Side-chain replacements in a minibinder against a bacterial isomerase

The target is an isomerase from Betaproteobacteria.

Target sequence: MLLDEMLKWYEAISPQNLHEIERFYSADAWFKDPFNEVNGAVDIRRIFAHMFETTQKPRFVMRDRVLQGEMVFITWDFVFGLQGKAYSVHGASHLKLNAQGQVCYHRDYWDAAEELFQKLPVIGMPIRWLRRQFALKDLR

Starting minibinder: MAFFMLFPPIPLLFAIAADDPNGEEMLEILEEFVEEHGLDGDASVSELKDFARRLRRAAERAGNEEALRVVDIMERDIDFMEEMQERQRRRQ

Structure prediction before any mutation:
Amino acid sequence: MLLDEMLKWYEAISPQNLHEIERFYSADAWFKDPFNEVNGAVDIRRIFAHMFETTQKPRFVMRDRVLQGEMVFITWDFVFGLQGKAYSVHGASHLKLNAQGQVCYHRDYWDAAEELFQKLPVIGMPIRWLRRQFALKDLR
Amino acid sequence: MAFFMLFPPIPLLFAIAADDPNGEEMLEILEEFVEEHGLDGDASVSELKDFARRLRRAAERAGNEEALRVVDIMERDIDFMEEMQERQRRRQ
Repeated sequence: MLLDEMLKWYEAISPQNLHEIERFYSADAWFKDPFNEVNGAVDIRRIFAHMFETTQKPRFVMRDRVLQGEMVFITWDFVFGLQGKAYSVHGASHLKLNAQGQVCYHRDYWDAAEELFQKLPVIGMPIRWLRRQFALKDLR
Repeated sequence: MAFFMLFPPIPLLFAIAADDPNGEEMLEILEEFVEEHGLDGDASVSELKDFARRLRRAAERAGNEEALRVVDIMERDIDFMEEMQERQRRRQ
């Protein structure tokens, strides 16, 4: 299936194979993440090119997949470096496939507060501690 | 835009500011932004530019060159997001 090829491609993604986005995505595919909403495989390709320009060794690890008809829901880890520090973010994608098996709809979701605050050793602790104090008071 | 472009700089700036004895102003700006907008990207381009400008000024006052390099990355991400929004506007 074209979807299986795409998921393998995501795990091997590099600047040299970004052109394959135009094979896996329809020309008019809709893409949304927290910062952007775009139409077109060409502009989706630009987003991934920017990722390689601004992060170090970015890679995806595909985890769970649910497929029902043309609907696909995938969870993944995105692993990357920035200024020599390593990060990992867990997220999900809601995809819809057209009759040719290409992605025509792609929406990313992730909870940055949960993923990033748990990985901040200094700042995240005080906020989590305060939230626990409020929860205990509410029970009284 | 890929959600990671603005979020990777934010946790890195938290770490840099926390290690800097003069980083308190940067921490206040970062915490205020995250409390208002979270990390899910509901800030407008204008709000993101204001955030980056405030961080740059705070990093300059702290003399923190590592933070300034990360702000450079953040500004590139914001400019890219603005360009992509403009490209989509022209397609209408």

All structures and binding effects described here are computed, not measured.

The first design combines F4L, F7Y and P11A, and predicted binding is improved. In the binder's first helix, Phe4 touches only the target's Phe78, whereas Leu4 also reaches Phe80, Val89 and Trp110, perhaps because it fits more easily among them. Tyr7 keeps the target's Phe35, Trp110 and Ala112 but trades Leu116 for Phe117, and position 11 moves from Leu116 and Leu120 to Phe117. All three carry forward into the reference, the best design so far.

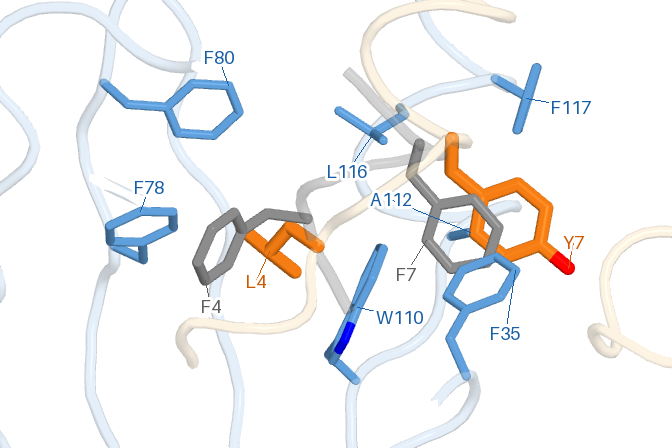
F7Y and F4L near target Phe35, Phe78, Phe80 and Trp110, with old side chains gray, new ones orange and target residues blue. These views use one predicted model apiece and draw its polar contacts as dashes; the text goes by what most predictions agree on, which may be fewer bonds.

With A11M, L39K and M84S, predicted affinity falls sharply. The binder shifts, and Met11 meets the target's Leu116 and Leu120 instead of Phe117. Lys39, in a loop, loses leucine's hold on target Ala113 and Phe117, while Ser84, in the fourth helix, keeps little of methionine's contact with Val38, Asp43 and Arg46. Lost nonpolar packing is a plausible cause.

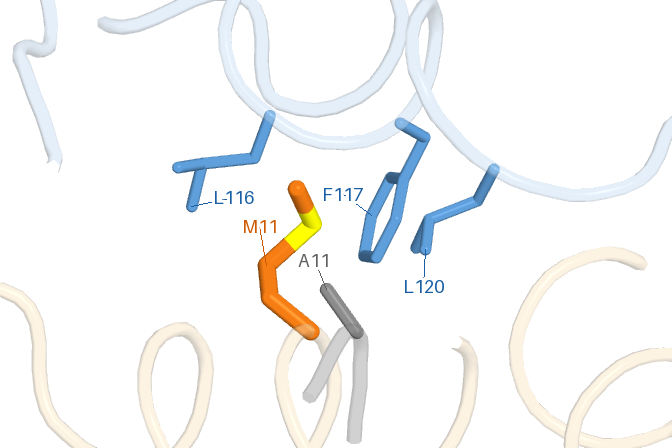
A11M with target Leu116, Phe117 and Leu120.

The combination of L12K, E24Y and Q88Y is predicted to be strongly deleterious. Leu12 rests against the target's Leu82 and Gln83, which Lys12 only grazes in a shifted pose. Position 24 has little contact either way. Tyr88 gives up glutamine's hydrogen bonds to target Asn39 and Asp43 for one to Glu37.

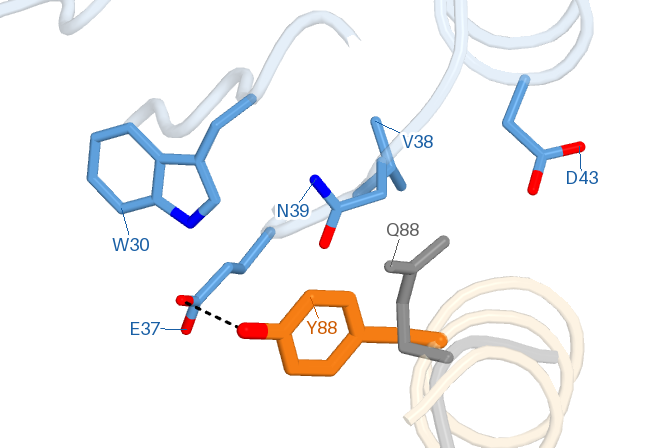
Q88Y with target Glu37, Val38, Asn39 and Asp43.

L12H alone greatly reduces predicted binding. Histidine still touches the target's Leu82 and adds a hydrogen bond to Tyr87, but the binder moves and its Met1 loses target Phe60, Trp76 and Asp108. A new local bond apparently cannot make up for disturbing the start of the chain.

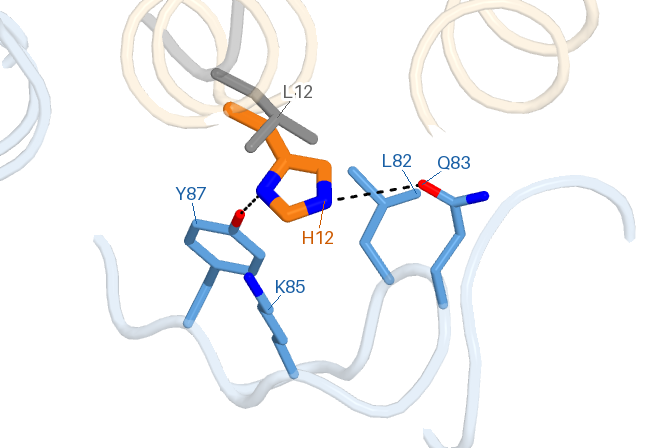
L12H with target Leu82, Gln83, Lys85 and Tyr87.

Next come L4A, P9M and F80Y, and predicted affinity drops steeply. No reliable binding arrangement emerges, so the new contacts are unknown. In the reference, Leu4 sits among the target's aromatic residues, Pro9 lies on its Leu82, and the binder's Phe80 covers its Arg46, Ile47 and His50. Disrupting any of these could be responsible.

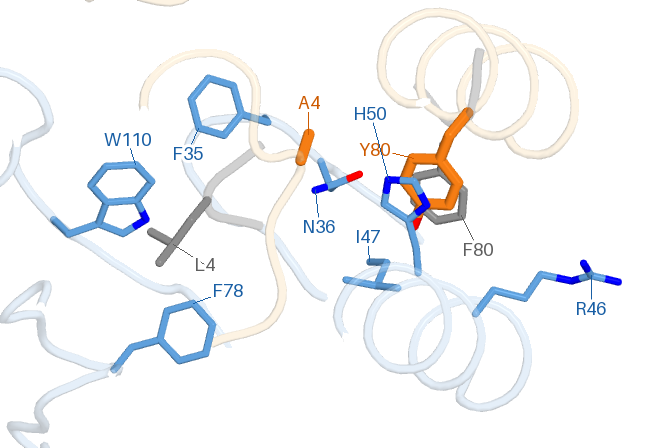
F80Y and L4A with target Arg46, Ile47, His50, Phe78 and Trp110.

Together, F3D, L4M and R76K are predicted to be beneficial. Flexible Met4 keeps the target's Phe78, Val89 and Trp110 and exchanges Phe80 for Trp76. Asp3 loses phenylalanine's contacts with target Asn36 and Ile47 and sits near the like-charged Asp33. Lys76 touches target Thr54 but gives up arginine's salt bridge to Glu53. The contacts do not readily explain the gain, but this becomes the reference.

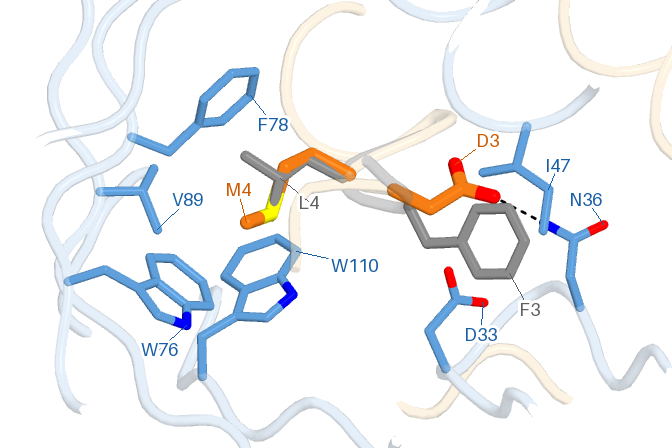
F3D and L4M with target Asp33, Trp76, Phe78 and Trp110.

On this reference, L12H is predicted to be highly deleterious. His12 retains leucine's partners, target Leu82 and Gln83, and adds Lys85 and a hydrogen bond to Tyr87. Yet the pose changes again, pulling the binder's Met1 off target Tyr10, Phe60 and Trp76.

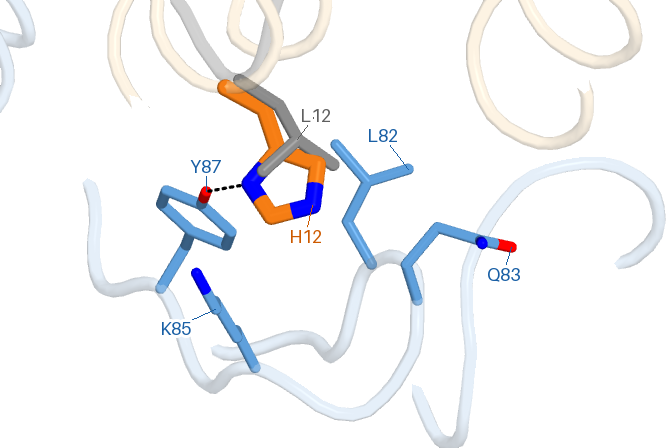
L12H beside target Leu82, Gln83, Lys85 and Tyr87.

For I10T, F80W and R91K, predicted binding is much reduced, and the model cannot place the binder with confidence. Threonine offers less nonpolar surface where Ile10 meets the target's Phe117, and tryptophan may be too bulky against its Arg46, Ile47 and His50. Whether Lys91 keeps arginine's hydrogen bond to target Asn39 is unknown.

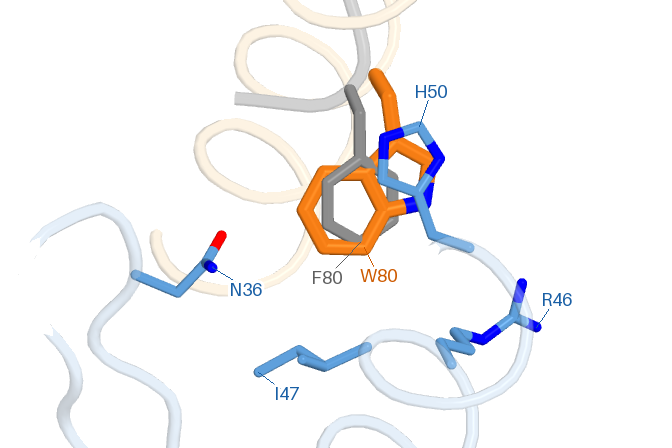
F80W with target Asn36, Arg46, Ile47 and His50.

A2N, E66R and F80P bring a large fall in predicted affinity, also without a dependable pose. In the reference, Ala2 makes a backbone hydrogen bond to the target's Asp108, and Glu66 only brushes its Lys85. Proline at binder position 80 removes an aromatic contact and probably distorts the fourth helix, making it a likely but unproven cause.

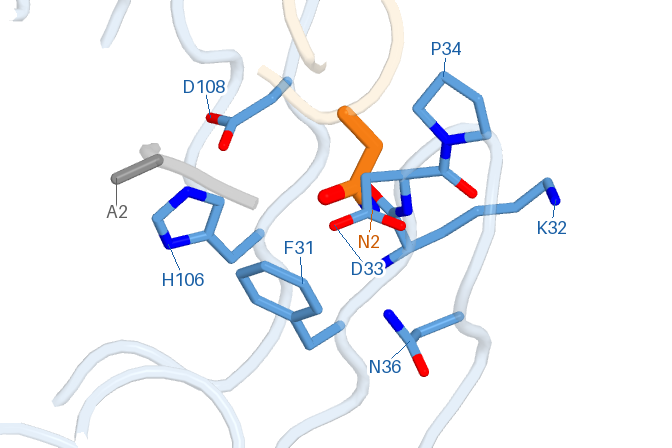
A2N laid onto the reference pose, with target Asp33, Asn36 and Asp108.

Pairing A2L with A15D improves predicted binding. Position 2 switches its backbone hydrogen bond from the target's Asp108 to Asp33, and the larger leucine lies against Asn36 and Ile47. Ala15 hardly reaches target Leu120, whereas Asp15 forms a salt bridge with Lys85. The binder's Asp3 also gains a hydrogen bond to target Trp110. Either replacement could help, and both join the reference.

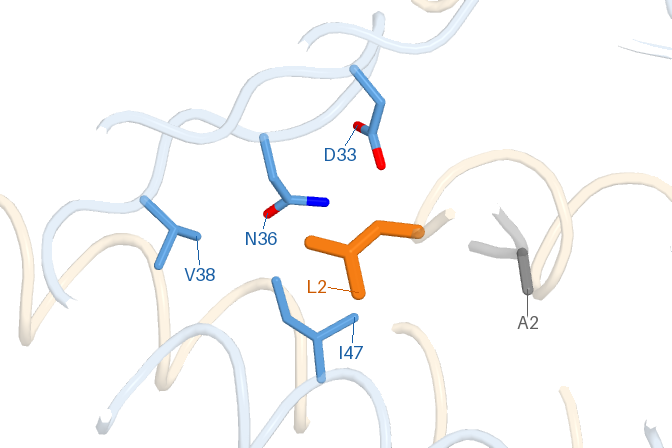
A2L with target Asp33, Asn36 and Ile47, the old binder laid onto the new pose.

With D3E, M4Y and M84L, predicted affinity falls. The longer Glu3 loses aspartate's hydrogen bonds to the target's Asp33 and Trp110. Tyr4 keeps only Phe78 of methionine's four target partners, echoing the original Phe4 and suggesting that a rigid ring fits poorly here. Leu84 retains target Val38 and Asp43 and adds Ile47.

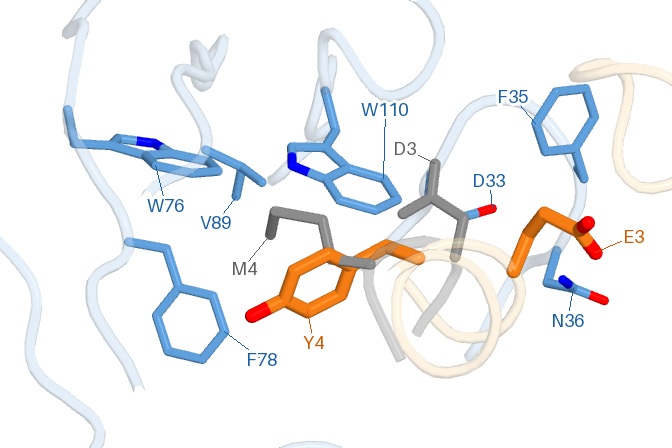
M4Y and D3E with target Asp33, Trp76, Phe78, Val89 and Trp110.

The single replacement M5L is predicted to be beneficial. Met5 lies on the target's His50 and Met51, while Leu5 contacts Met51 and Phe78. The branched side chain seems better matched to this wholly nonpolar pair, and the design becomes the reference.

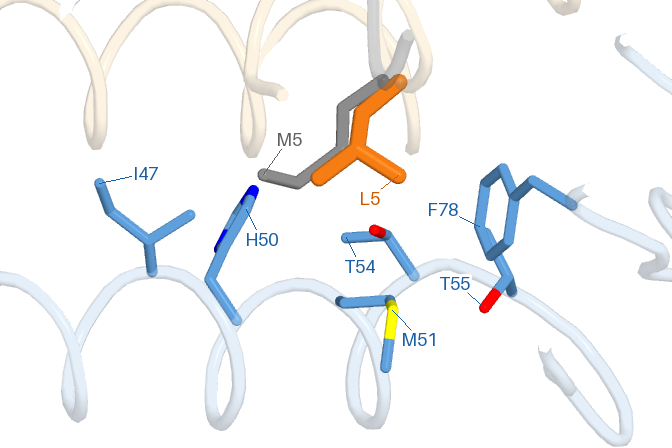
M5L with target His50, Met51 and Phe78.

Combining L12H, D19E and D77N reduces predicted binding severely. His12 exchanges the target's Gln83 for Lys85 and Tyr87, and the binder's Leu5 slips from target Met51 and Phe78 to His50. Position 19 stays clear of the target, and Asn77 preserves aspartate's hydrogen bond to His50, so suspicion falls mainly on the histidine replacement.

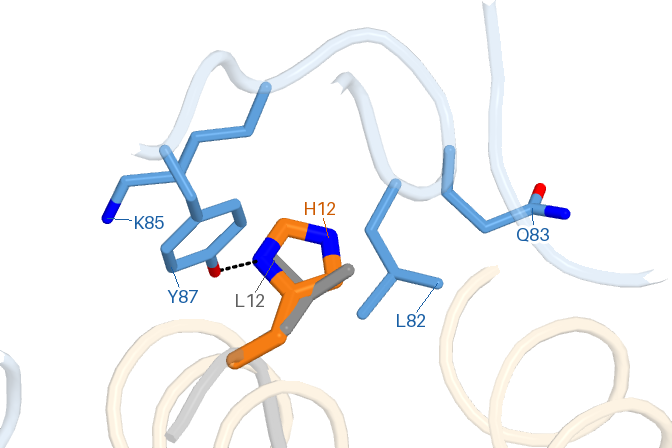
L12H among target Leu82, Gln83, Lys85 and Tyr87.

I73L with R91K is predicted to be roughly neutral. Position 73, in the fourth helix, moves from the target's Leu82 and Gln83 to Thr54. Lys91 keeps both the hydrogen bond to the target's Asn39 backbone and the salt bridge to Asp43, so either positive side chain appears to serve. The reference stays as it is.

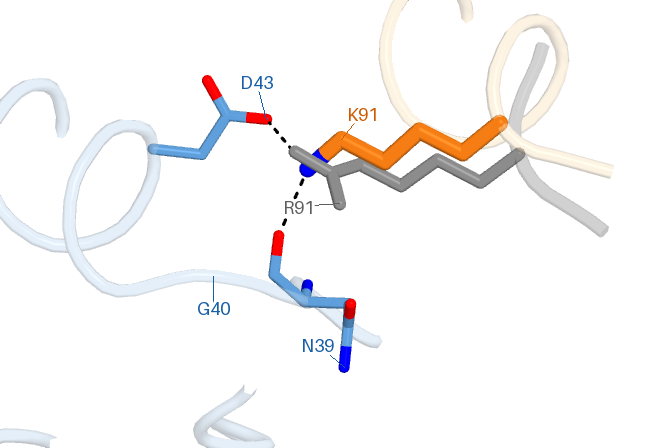
R91K with target Asn39, Gly40 and Asp43.

When I73L accompanies L12H, predicted affinity falls a long way. Leu73 makes only glancing contact, and His12 again bonds to the target's Tyr87. The binder is displaced, and its Met1 loses target Phe31, Asp33 and Ile47, resembling the effect of L12H alone.

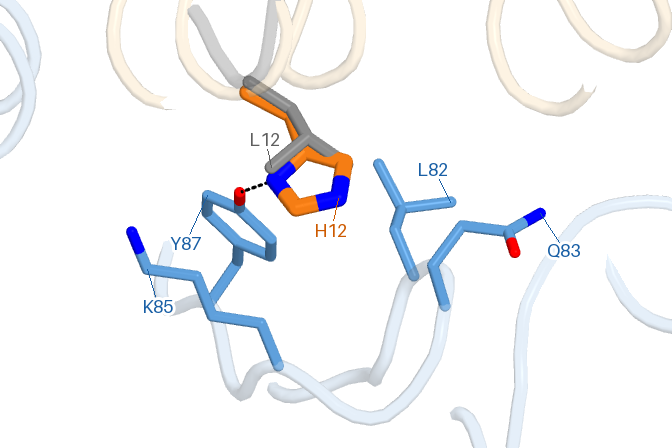
L12H near target Leu82, Gln83, Lys85 and Tyr87.

The set L12H, I73L and D77N is predicted to be very deleterious. Asn77 holds on to the target's His50, but His12 turns to Lys85 and Tyr87 and Leu73 to Thr54, so both leave Leu82 and Gln83. The binder's Met1 and Leu5 also lose target Phe78, suggesting a less well seated first helix.

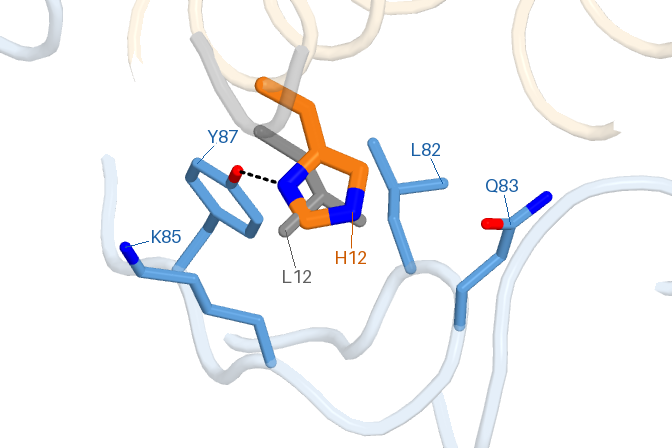
L12H alongside target Leu82, Gln83, Lys85 and Tyr87.

With L12H, A18G and L39F, predicted binding is greatly reduced. His12 leaves the target's Leu82 and Gln83 for Lys85 and Tyr87, and Phe39 loses leucine's packing against target Ala112, Ala113 and Phe117. Position 18 makes no stable contact before or after, though glycine may loosen the helix.

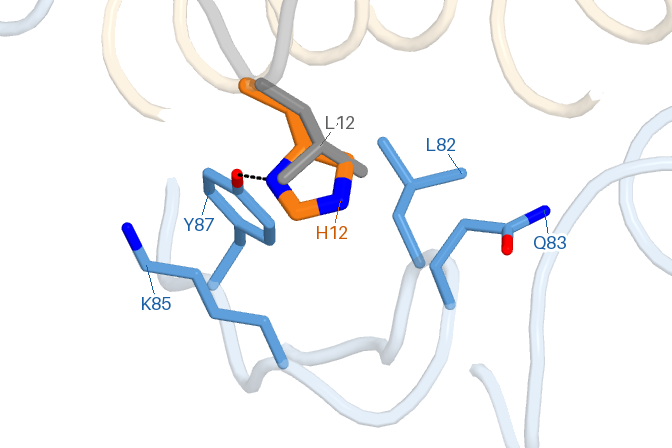
L12H and the target's Leu82, Gln83, Lys85 and Tyr87.

The best design overall is the reference reached with M5L. It carries A2L, F3D, F4M, M5L, F7Y, P11A, A15D and R76K, has a confidently modelled interface, and is predicted to bind far better than the starting design.

Final sequence: MLDMLLYPPIALLFDIAADDPNGEEMLEILEEFVEEHGLDGDASVSELKDFARRLRRAAERAGNEEALRVVDIMEKDIDFMEEMQERQRRRQ

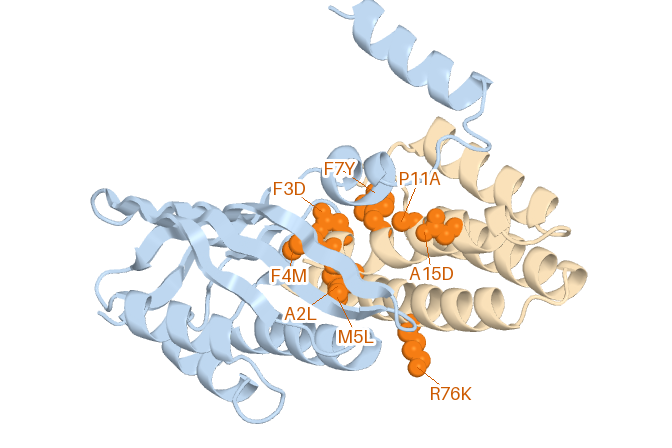
The final complex, with the target pale blue, the binder pale orange and side chains that differ from the start as orange spheres.

Against this target, the predictions favor a largely nonpolar first helix, with Met1 seated against the target's Phe31, Ile47, Met51, Phe60 and Phe78. They favor methionine or leucine at position 4 and leucine at 5, near target Phe78, with Tyr7 against target Phe35, Trp110 and Phe117. Leu2, Asp3, Ala11 and Asp15 belong to the preferred combination, although none is tested alone. Leucine at 12, beside target Leu82, has especially clear support.

Elsewhere, the predictions favor keeping the binder's Leu39 against target Phe117 and its Phe80 and Met84 on the helix bearing Asp43 to His50. Around these sit complementary charges, with binder Glu83 facing target Arg46, and Arg87 and a positive residue at 91 facing Asp43.

The clearest thing to avoid is histidine at 12, whose extra hydrogen bond always comes with much weaker predicted binding. On the less direct evidence of combined replacements, the predictions also disfavor lysine at 12, alanine or an aromatic ring at 4, lysine or phenylalanine at 39, and tyrosine, tryptophan or proline at 80.